# Designing a minibinder for antitoxin Xre

The target is antitoxin Xre from Photorhabdus laumondii subsp. laumondii.

Target sequence: MRVFTPSHKVQSNPLWRTVGFPSSSGPHLNAILNEGLPVTIVDKIQNWSTFGKGDILRIAGIQIRSYSRRCSGKGKFTADESQRIARFVRVMDHAVDLFNGDKDKAAQWMKRPIRGLGYVTPESMLDTESGALDVMNLIGRIEHGIVS

Starting binder: SNKYSEKYEKYAAKILVILIMRRFRRRAGRPVTPQERKQQKKQAKQVARDLLGVDVDDDDFDEDDFDFDFDELDNIDVLDTDKLFELAKQQFGQ

Folding the sequences together gives this model.
């Protein structure tokens, strides 16, 4: 019989908070994403992480030309682009949490081909919502599989 | 590079399975049934598949197959993949 405590950390979500997302999901987050995230969010993600701007845009499926155009006009990302950015941020927070805050190990793992994903990298799965869910489930399985 | 990485991945995965099984044994605090042990090993193999991308075959293996004192390894971070590969390399090094 395991002594039960909450299996999740009282978490933080440091990147989620750093980029300014609300602490809970739901209608407030949906409204923010539908309005469009400011392009400066890419700078915040870059400053927090070990990813460059090009990597962030590639993983979120945002063309560099579109980004450059929006930066010139103080634009916002589309709702679709904003959802992909939020998706990336959510997965990264969980991956970093899996590795106890070690951003480098999380990034390395995101680039490792995983046979359970069909021998592709976790970061390559983030171009679809279904793929990101698979990566989130994979992280959860690792966390629960190592419970001491 | 890739070929050598695959060589040590199999051994790193087995070390990981052993370390996880030892954690389960300590947590149980009592002898587990053979059925429970089989399920625990399946769970540990799933972790190796999810973390390292490596299938551990179903052959019997245990601590005696390695030149390590696993009592000294019980407190390493099982998610420290660099350490797991270091151990695999030490066991089967050049």
């Amino acid at each position: 019989m395991r002594v039960f405590t909450p299996s999740h950390k009282v978490q933080s979500n440091p990147l989620w908070r750093t980029v300014g997302f609300p602490s809970s999901s739901g209608p407030h987050l949906n409204a923010i994403l539908n309005e469009g995230l400011p392009v400066t969010i890419v700078d915040k993600i870059q400053n927090w992480s070990t990813f460059g701007k090009g990597d962030i845009l590639r993983i979120a499926g945002i063309q560099i030309r579109s980004y450059s155009r929006r930066c010139s006009g103080k634009g916002k990302f589309t709702a679709d682009e904003s959802q992909r950015i939020a998706r990336f941020v959510r997965v990264m927070d969980h991956a970093v949490d899996l590795f106890n805050g070690d951003k480098d190990k999380a990034a390395q793992w995101m680039k490792r081909p995983i046979r359970g994903l069909g021998y592709v990298t976790p970061e390559s799965m983030l171009d679809t919502e279904s793929g990101a869910l698979d990566v989130m489930n994979l992280i959860g399985r690792i966390e629960h599989g190592i419970v001491s | 590079s890739n070929k050598y990485s695959e060589k040590y991945e199999k051994y790193a995965a087995k070390i990981l399975v052993i370390l996880i099984m030892r954690r389960f044994r300590r947590r149980a605090g009592r002898p587990v049934t053979p059925q429970e042990r089989k399920q625990q090993k399946k769970q540990a193999k799933q972790v190796a598949r999810d973390l390292l991308g490596v299938d551990v075959d179903d052959d019997d293996f245990d601590e005696d197959d390695f030149d390590f004192d696993f009592d000294e390894l019980d407190n390493i971070d099982v998610l420290d993949t660099d350490k797991l590969f270091e151990l695999a390399k030490q066991q089967f090094g050049q």

All structures and binding effects here are computed estimates awaiting experimental confirmation.

## 1. R49L/D50W/D55E

On binder helix 2, Arg49 grazes target Ile114 and Gly116, while Asp50 meets target Leu138 and Ile142 and salt-bridges Arg141. Binder loop residue Asp55 pairs with target Arg115. Is the R49L/D50W/D55E design predicted to bind worse than the start?

No, about equally, so the start is kept. Leu49 and Trp50 rest on target Ile114, and Trp50 also meets target Leu117 and Leu138. Both swapped aspartates lose their salt bridges, which the added hydrophobic contact may offset.

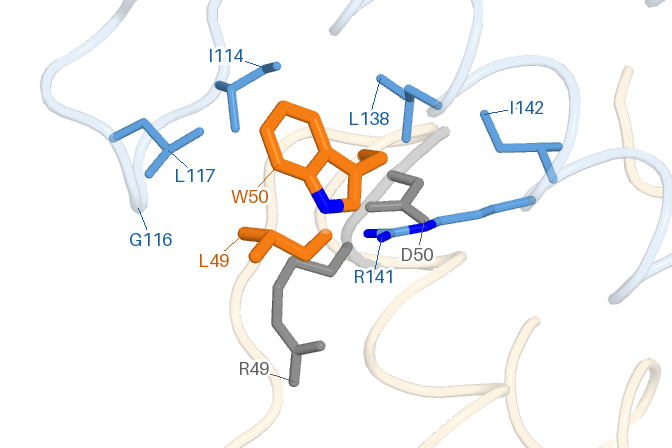
D50W and R49L near target Ile114 and Leu138, with old side chains gray, new ones orange and target residues blue. These views use one predicted model apiece and draw its polar contacts as dashes; some don't hold up in repeat predictions, and the text doesn't count them.

## 2. E6M/D55W/L79F

In the binder's loops, Glu6 has no lasting contact, Asp55 pairs with target Arg115, and Leu79 lies against target Leu98, Phe99 and Ile146. Does E6M/D55W/L79F help or harm predicted binding?

It harms it, and the swaps are dropped. No reliable bound arrangement emerges, so contacts cannot explain why.

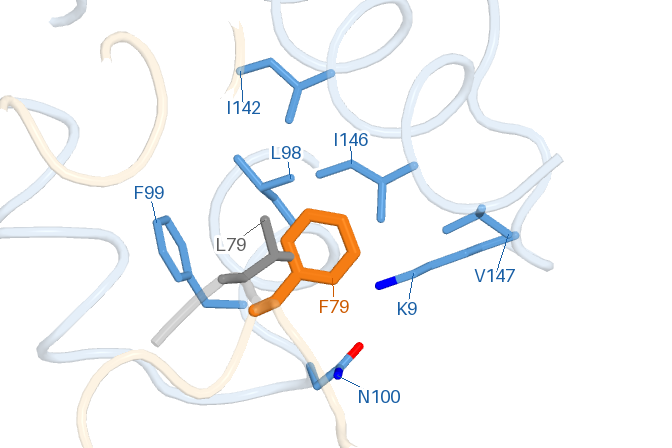
L79F near target Leu98, Phe99 and Ile146.

## 3. Q40K/L79Q

Gln40 on binder helix 2 has no regular partner, while loop residue Leu79 touches target Leu98, Phe99 and Ile146. Does Q40K/L79Q raise, lower or preserve predicted binding?

It raises it greatly, giving the best design so far. Lys40 hydrogen-bonds to the target backbone at Gly145, and Gln79 does so at Leu98 while still touching target Ile146. The binder shifts, and its Asp50 loses the bridge to target Arg141. The new hydrogen bonds may anchor a better fit, though neither swap can be credited alone.

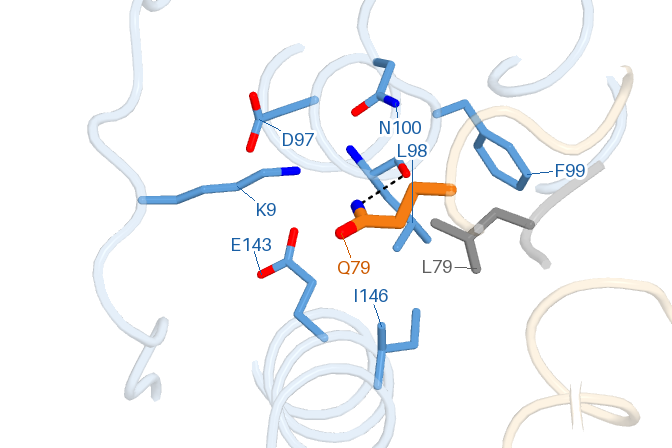
L79Q near target Leu98, Asn100 and Ile146.

## 4. R49W/D82W

Binder Arg49 now lies against the like-charged target Arg115. Asp82, on binder helix 4, salt-bridges target Lys105 near Asp102. Is R49W/D82W expected to impair binding?

Yes, and the swaps are discarded. Trp49 contacts target Arg115 and Tyr119, and Trp82 hydrogen-bonds to target Asp102. Losing the Lys105 bridge may outweigh the relief from like charges.

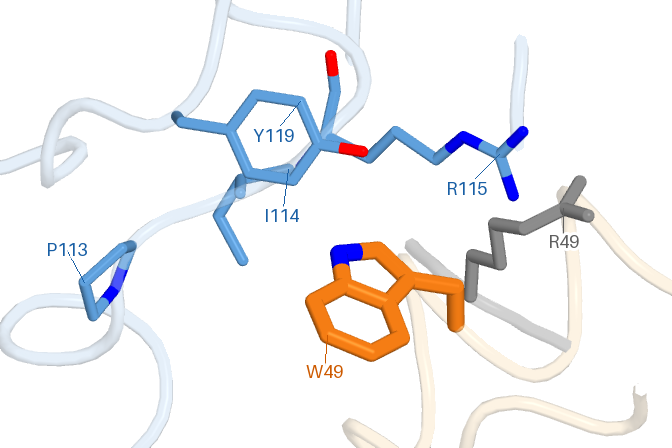
R49W near target Arg115 and Tyr119.

## 5. Y11F/R49E/D50N

Tyr11 on binder helix 1 lacks a steady contact, and binder Arg49 still faces target Arg115. Binder Asp50 sits among target Ile114, Leu138 and Ile142, hydrogen-bonding to Trp109 and Gly116. Is the Y11F/R49E/D50N design predicted to bind more tightly or more loosely than the best design so far?

Much more tightly, and all three swaps carry forward. Glu49 salt-bridges target Arg115, Asn50 keeps the aspartate's contacts, and Phe11 makes none. Turning repulsion into attraction probably helps, and a neutral amide may suit the hydrophobic patch better than a charge.

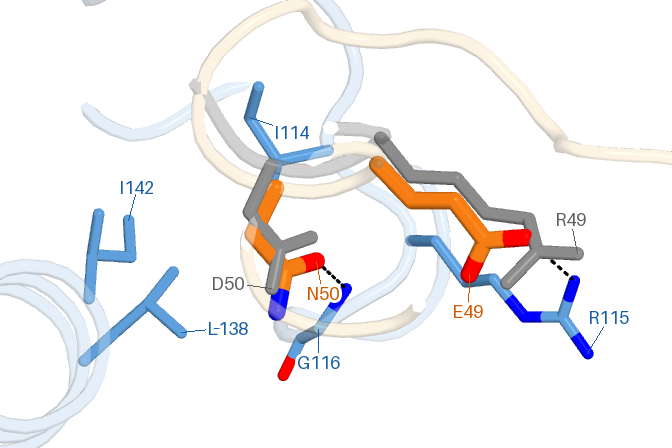
D50N and R49E near target Ile114, Arg115 and Leu138.

## 6. F24Y/V32L/F92A

Phe24 on binder helix 1 brushes target Ser148. The binder's Val32, in a loop, and Phe92, on helix 4, have no stable contacts. How is predicted binding affected by F24Y/V32L/F92A?

Hardly at all, so the swaps are left out. Of the three, only Tyr24 engages the target, at Ser148 and the Gly145 backbone. Binder Lys40 loses its own bond to that backbone, suggesting an even trade.

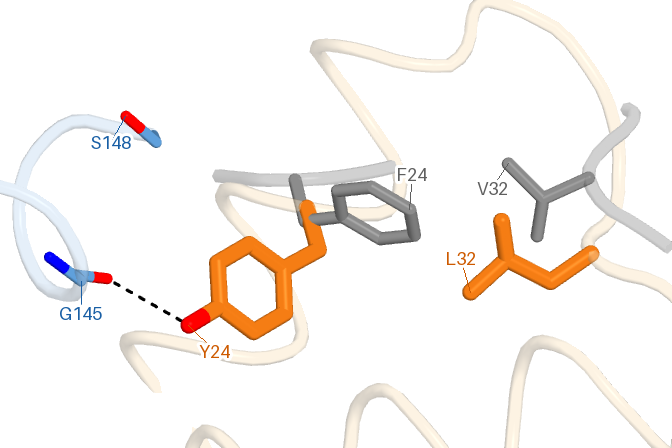
F24Y and V32L, shown with target Gly145 and Ser148.

## 7. E9Q/D55L

Glu9 on binder helix 1 salt-bridges target Arg112. Binder Asp55 pairs with target Arg115 and hydrogen-bonds to Tyr119. Is the E9Q/D55L design expected to bind worse?

Yes, worse, and it is set aside. Gln9 only skims target Arg112, while Leu55 touches the aspartate's partners without polar bonds. Removing the countercharges to these arginines is the likely cost.

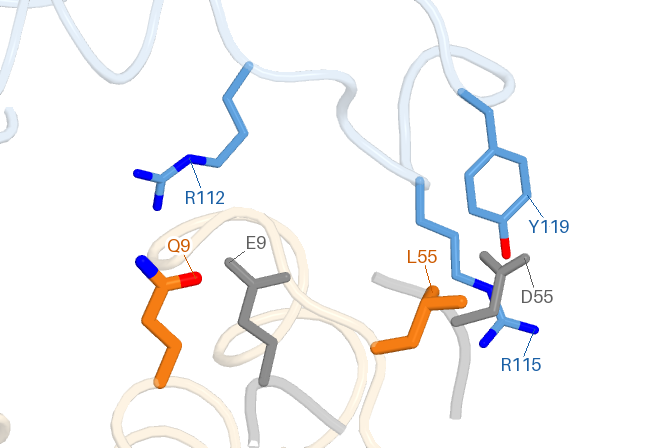
D55L and E9Q near target Arg112, Arg115 and Tyr119.

## 8. R27Q/V47I/N50I/G53A

Arg27 on binder helix 1 hydrogen-bonds to the target's backbone from Ile146 to Ser148. On binder helix 2, Val47 touches target Ile142, Gly145 and Ile146, and Asn50 bonds to target Gly116. The backbone of binder loop residue Gly53 bonds to target Arg112. Does R27Q/V47I/N50I/G53A help or harm modelled binding?

It harms it severely, and nothing is kept. Gln27 holds only target Val147, and Ile50 loses the Gly116 bond. Ile47 and Ala53 retain their partners, but binder Glu49 loses its bridge. The missing polar bonds plausibly explain the drop.

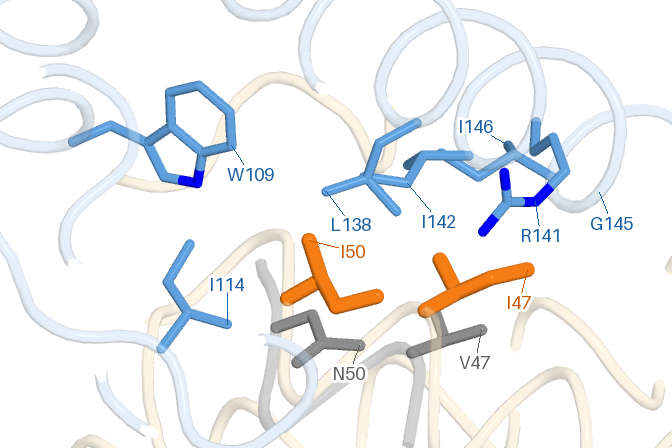
N50I and V47I near target Ile114, Leu138 and Ile142.

## 9. F24H/L51V/V54E

Leu51 on binder helix 2 nestles against target Leu98, Phe99 and Ile142. Binder Phe24 and loop residue Val54 graze target Ser148 and Arg112, respectively. Does F24H/L51V/V54E raise, lower or preserve computed binding?

It lowers it sharply, and the design is dropped. There is no dependable bound structure to explain this. The shorter Val51 might underfill the hydrophobic patch, but any of the swaps could contribute.

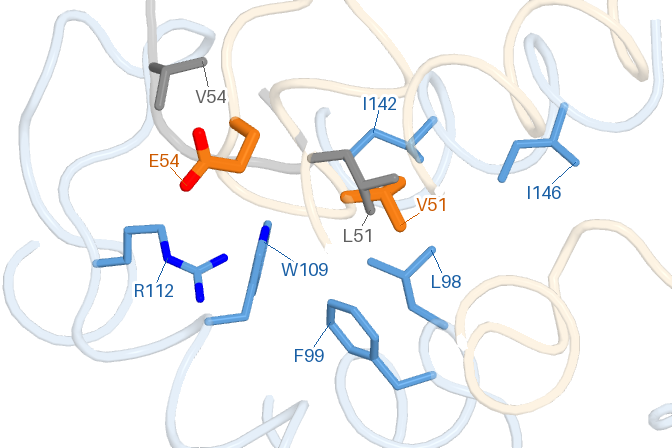
L51V and V54E near target Phe99, Arg112 and Ile142.

## 10. R27F/D77Y/T81Y

Binder Arg27 holds the target's C-terminal backbone. The binder's loop residue Asp77 hydrogen-bonds to target Asn100, and its Thr81, on helix 4, touches target Phe99. Does R27F/D77Y/T81Y impair predicted binding?

Yes, greatly, so the swaps are rejected. Tyr77 rests on target Asn100 and Tyr81 on target Phe99 and Lys105, while Phe27 finds no lasting contact. Aromatic packing apparently cannot replace the lost hydrogen bonds.

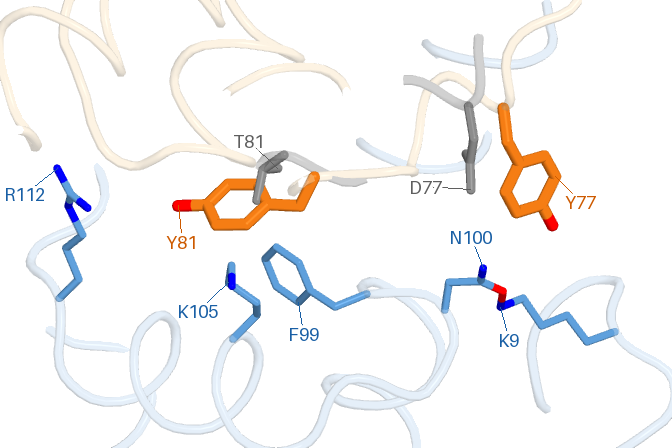
T81Y and D77Y near target Phe99, Asn100 and Lys105.

## 11. F24Y/D77N

Binder Phe24 skims target Ser148, and binder Asp77 bonds to target Asn100. Is the F24Y/D77N design expected to bind more tightly or more loosely than the best design so far?

Slightly more loosely, and it is not kept. Both new residues merely brush those partners. The small cost may reflect hydrogen bonds lost by binder position 77, Arg27 and Lys40.

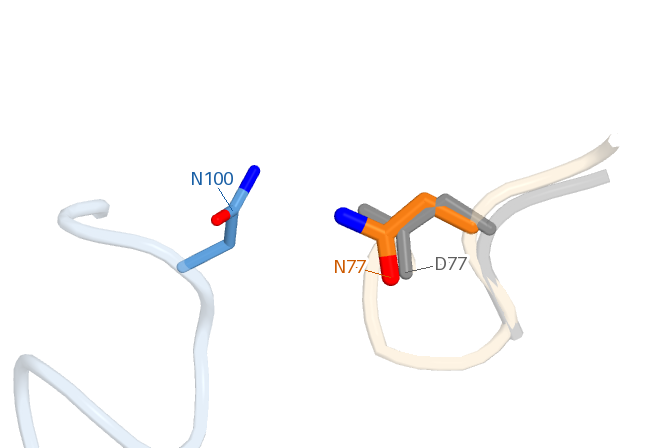
D77N near target Asn100.

## 12. I20L/D77N/A88G/G93N

Ile20 on binder helix 1 just reaches target Gly145 and Ile146, and binder Asp77 bonds to target Asn100. Ala88 and Gly93 on binder helix 4 lack steady contacts. How does I20L/D77N/A88G/G93N affect predicted binding?

Positively, though only slightly, and all four swaps carry forward. Leu20 settles against target Ile146 as binder Val47 leaves it, and Asn77 gives up the Asn100 bond. Leucine's shape may fit better here, but its effect is not isolated.

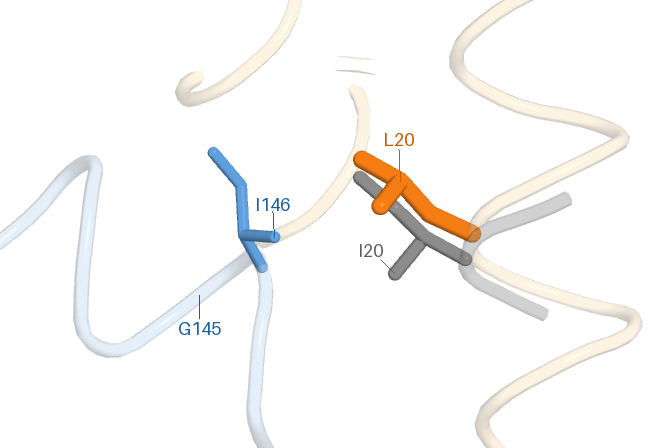
I20L near target Gly145 and Ile146.

## 13. S1Q/R27W/L52E

The binder's terminal Ser1 has no regular partner, and its Arg27 bonds to the target backbone at Ile146 and Val147. Leu52 on binder helix 2 makes a backbone hydrogen bond to target Arg112. Is the S1Q/R27W/L52E design predicted to bind worse?

Yes, far worse, and it is discarded. Trp27 lies against target Arg2 and Val3 instead, Glu52 loses the backbone bond, and Gln1 stays unengaged. Binder Asp55 also loses its bridge. Releasing these polar anchors is the probable cause.

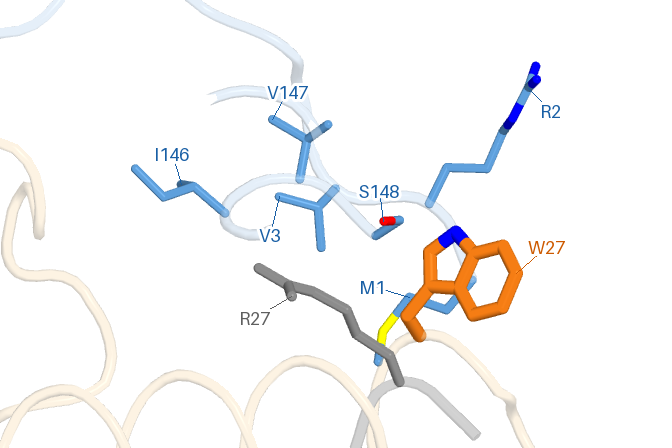
R27W with target Arg2, Val3, Ile146 and Val147.

## 14. E9M/K40Q/N50D/D80N

Binder Glu9 and loop residue Asp80 salt-bridge target Arg112 and Lys105, respectively. Binder Lys40 bonds to target Gly145 and Ser148, while binder Asn50 occupies the patch around target Ile114. Does E9M/K40Q/N50D/D80N help or harm predicted binding?

It harms it, and the swaps are dropped. Met9, Gln40 and Asn80 make no steady contacts, while Asp50 keeps the asparagine's. A new bridge from binder Glu6 to target Arg112 seems too little to compensate.

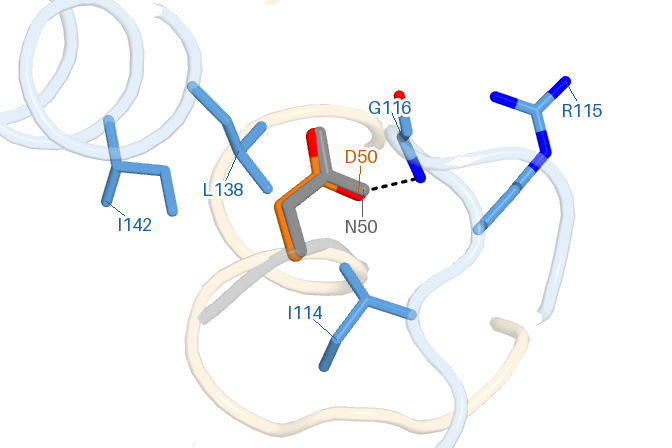
N50D near target Ile114, Gly116 and Leu138.

## What this target wants from a binder

Design 12 is the best overall, with far better predicted binding than the start. It combines the swaps of designs 3, 5 and 12.

Final sequence: SNKYSEKYEKFAAKILVILLMRRFRRRAGRPVTPQERKQKKKQAKQVAENLLGVDVDDDDFDEDDFDFDFDELDNINVQDTDKLFELGKQQFNQ

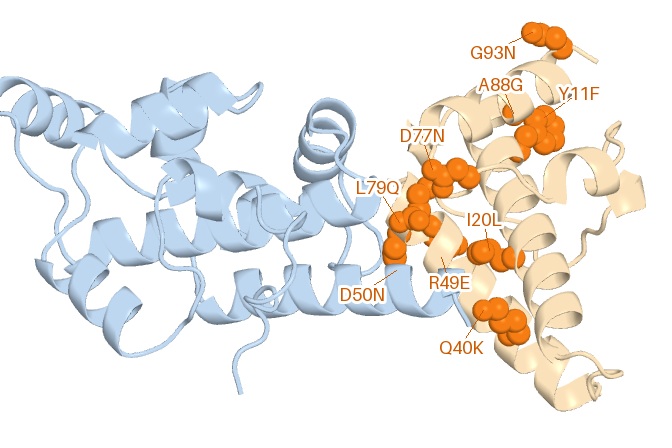
The final complex, with the target pale blue, the binder pale orange and side chains that differ from the start as orange spheres.

The predictions favor long hydrogen-bond donors, binder Arg27 and Lys40, at the target's C-terminal backbone, and binder Gln79 at the backbone of target Leu98. They also favor acids opposite the target's basic residues: Glu9 for Arg112, Glu49 and Asp55 for Arg115, and Asp80 and Asp82 for Lys105.

On the target's hydrophobic surface of Leu98, Phe99, Ile142 and Ile146, the favored design places aliphatic Leu20, Val47, Leu51 and Val78. Its neutral Asn50 both packs and hydrogen-bonds nearby.

Because swaps come in groups, single positions are judged only by inference. Still, the predictions weigh against replacing binder Arg27, placing a positive charge at binder position 49, or trading salt bridges and hydrogen bonds for hydrophobic bulk.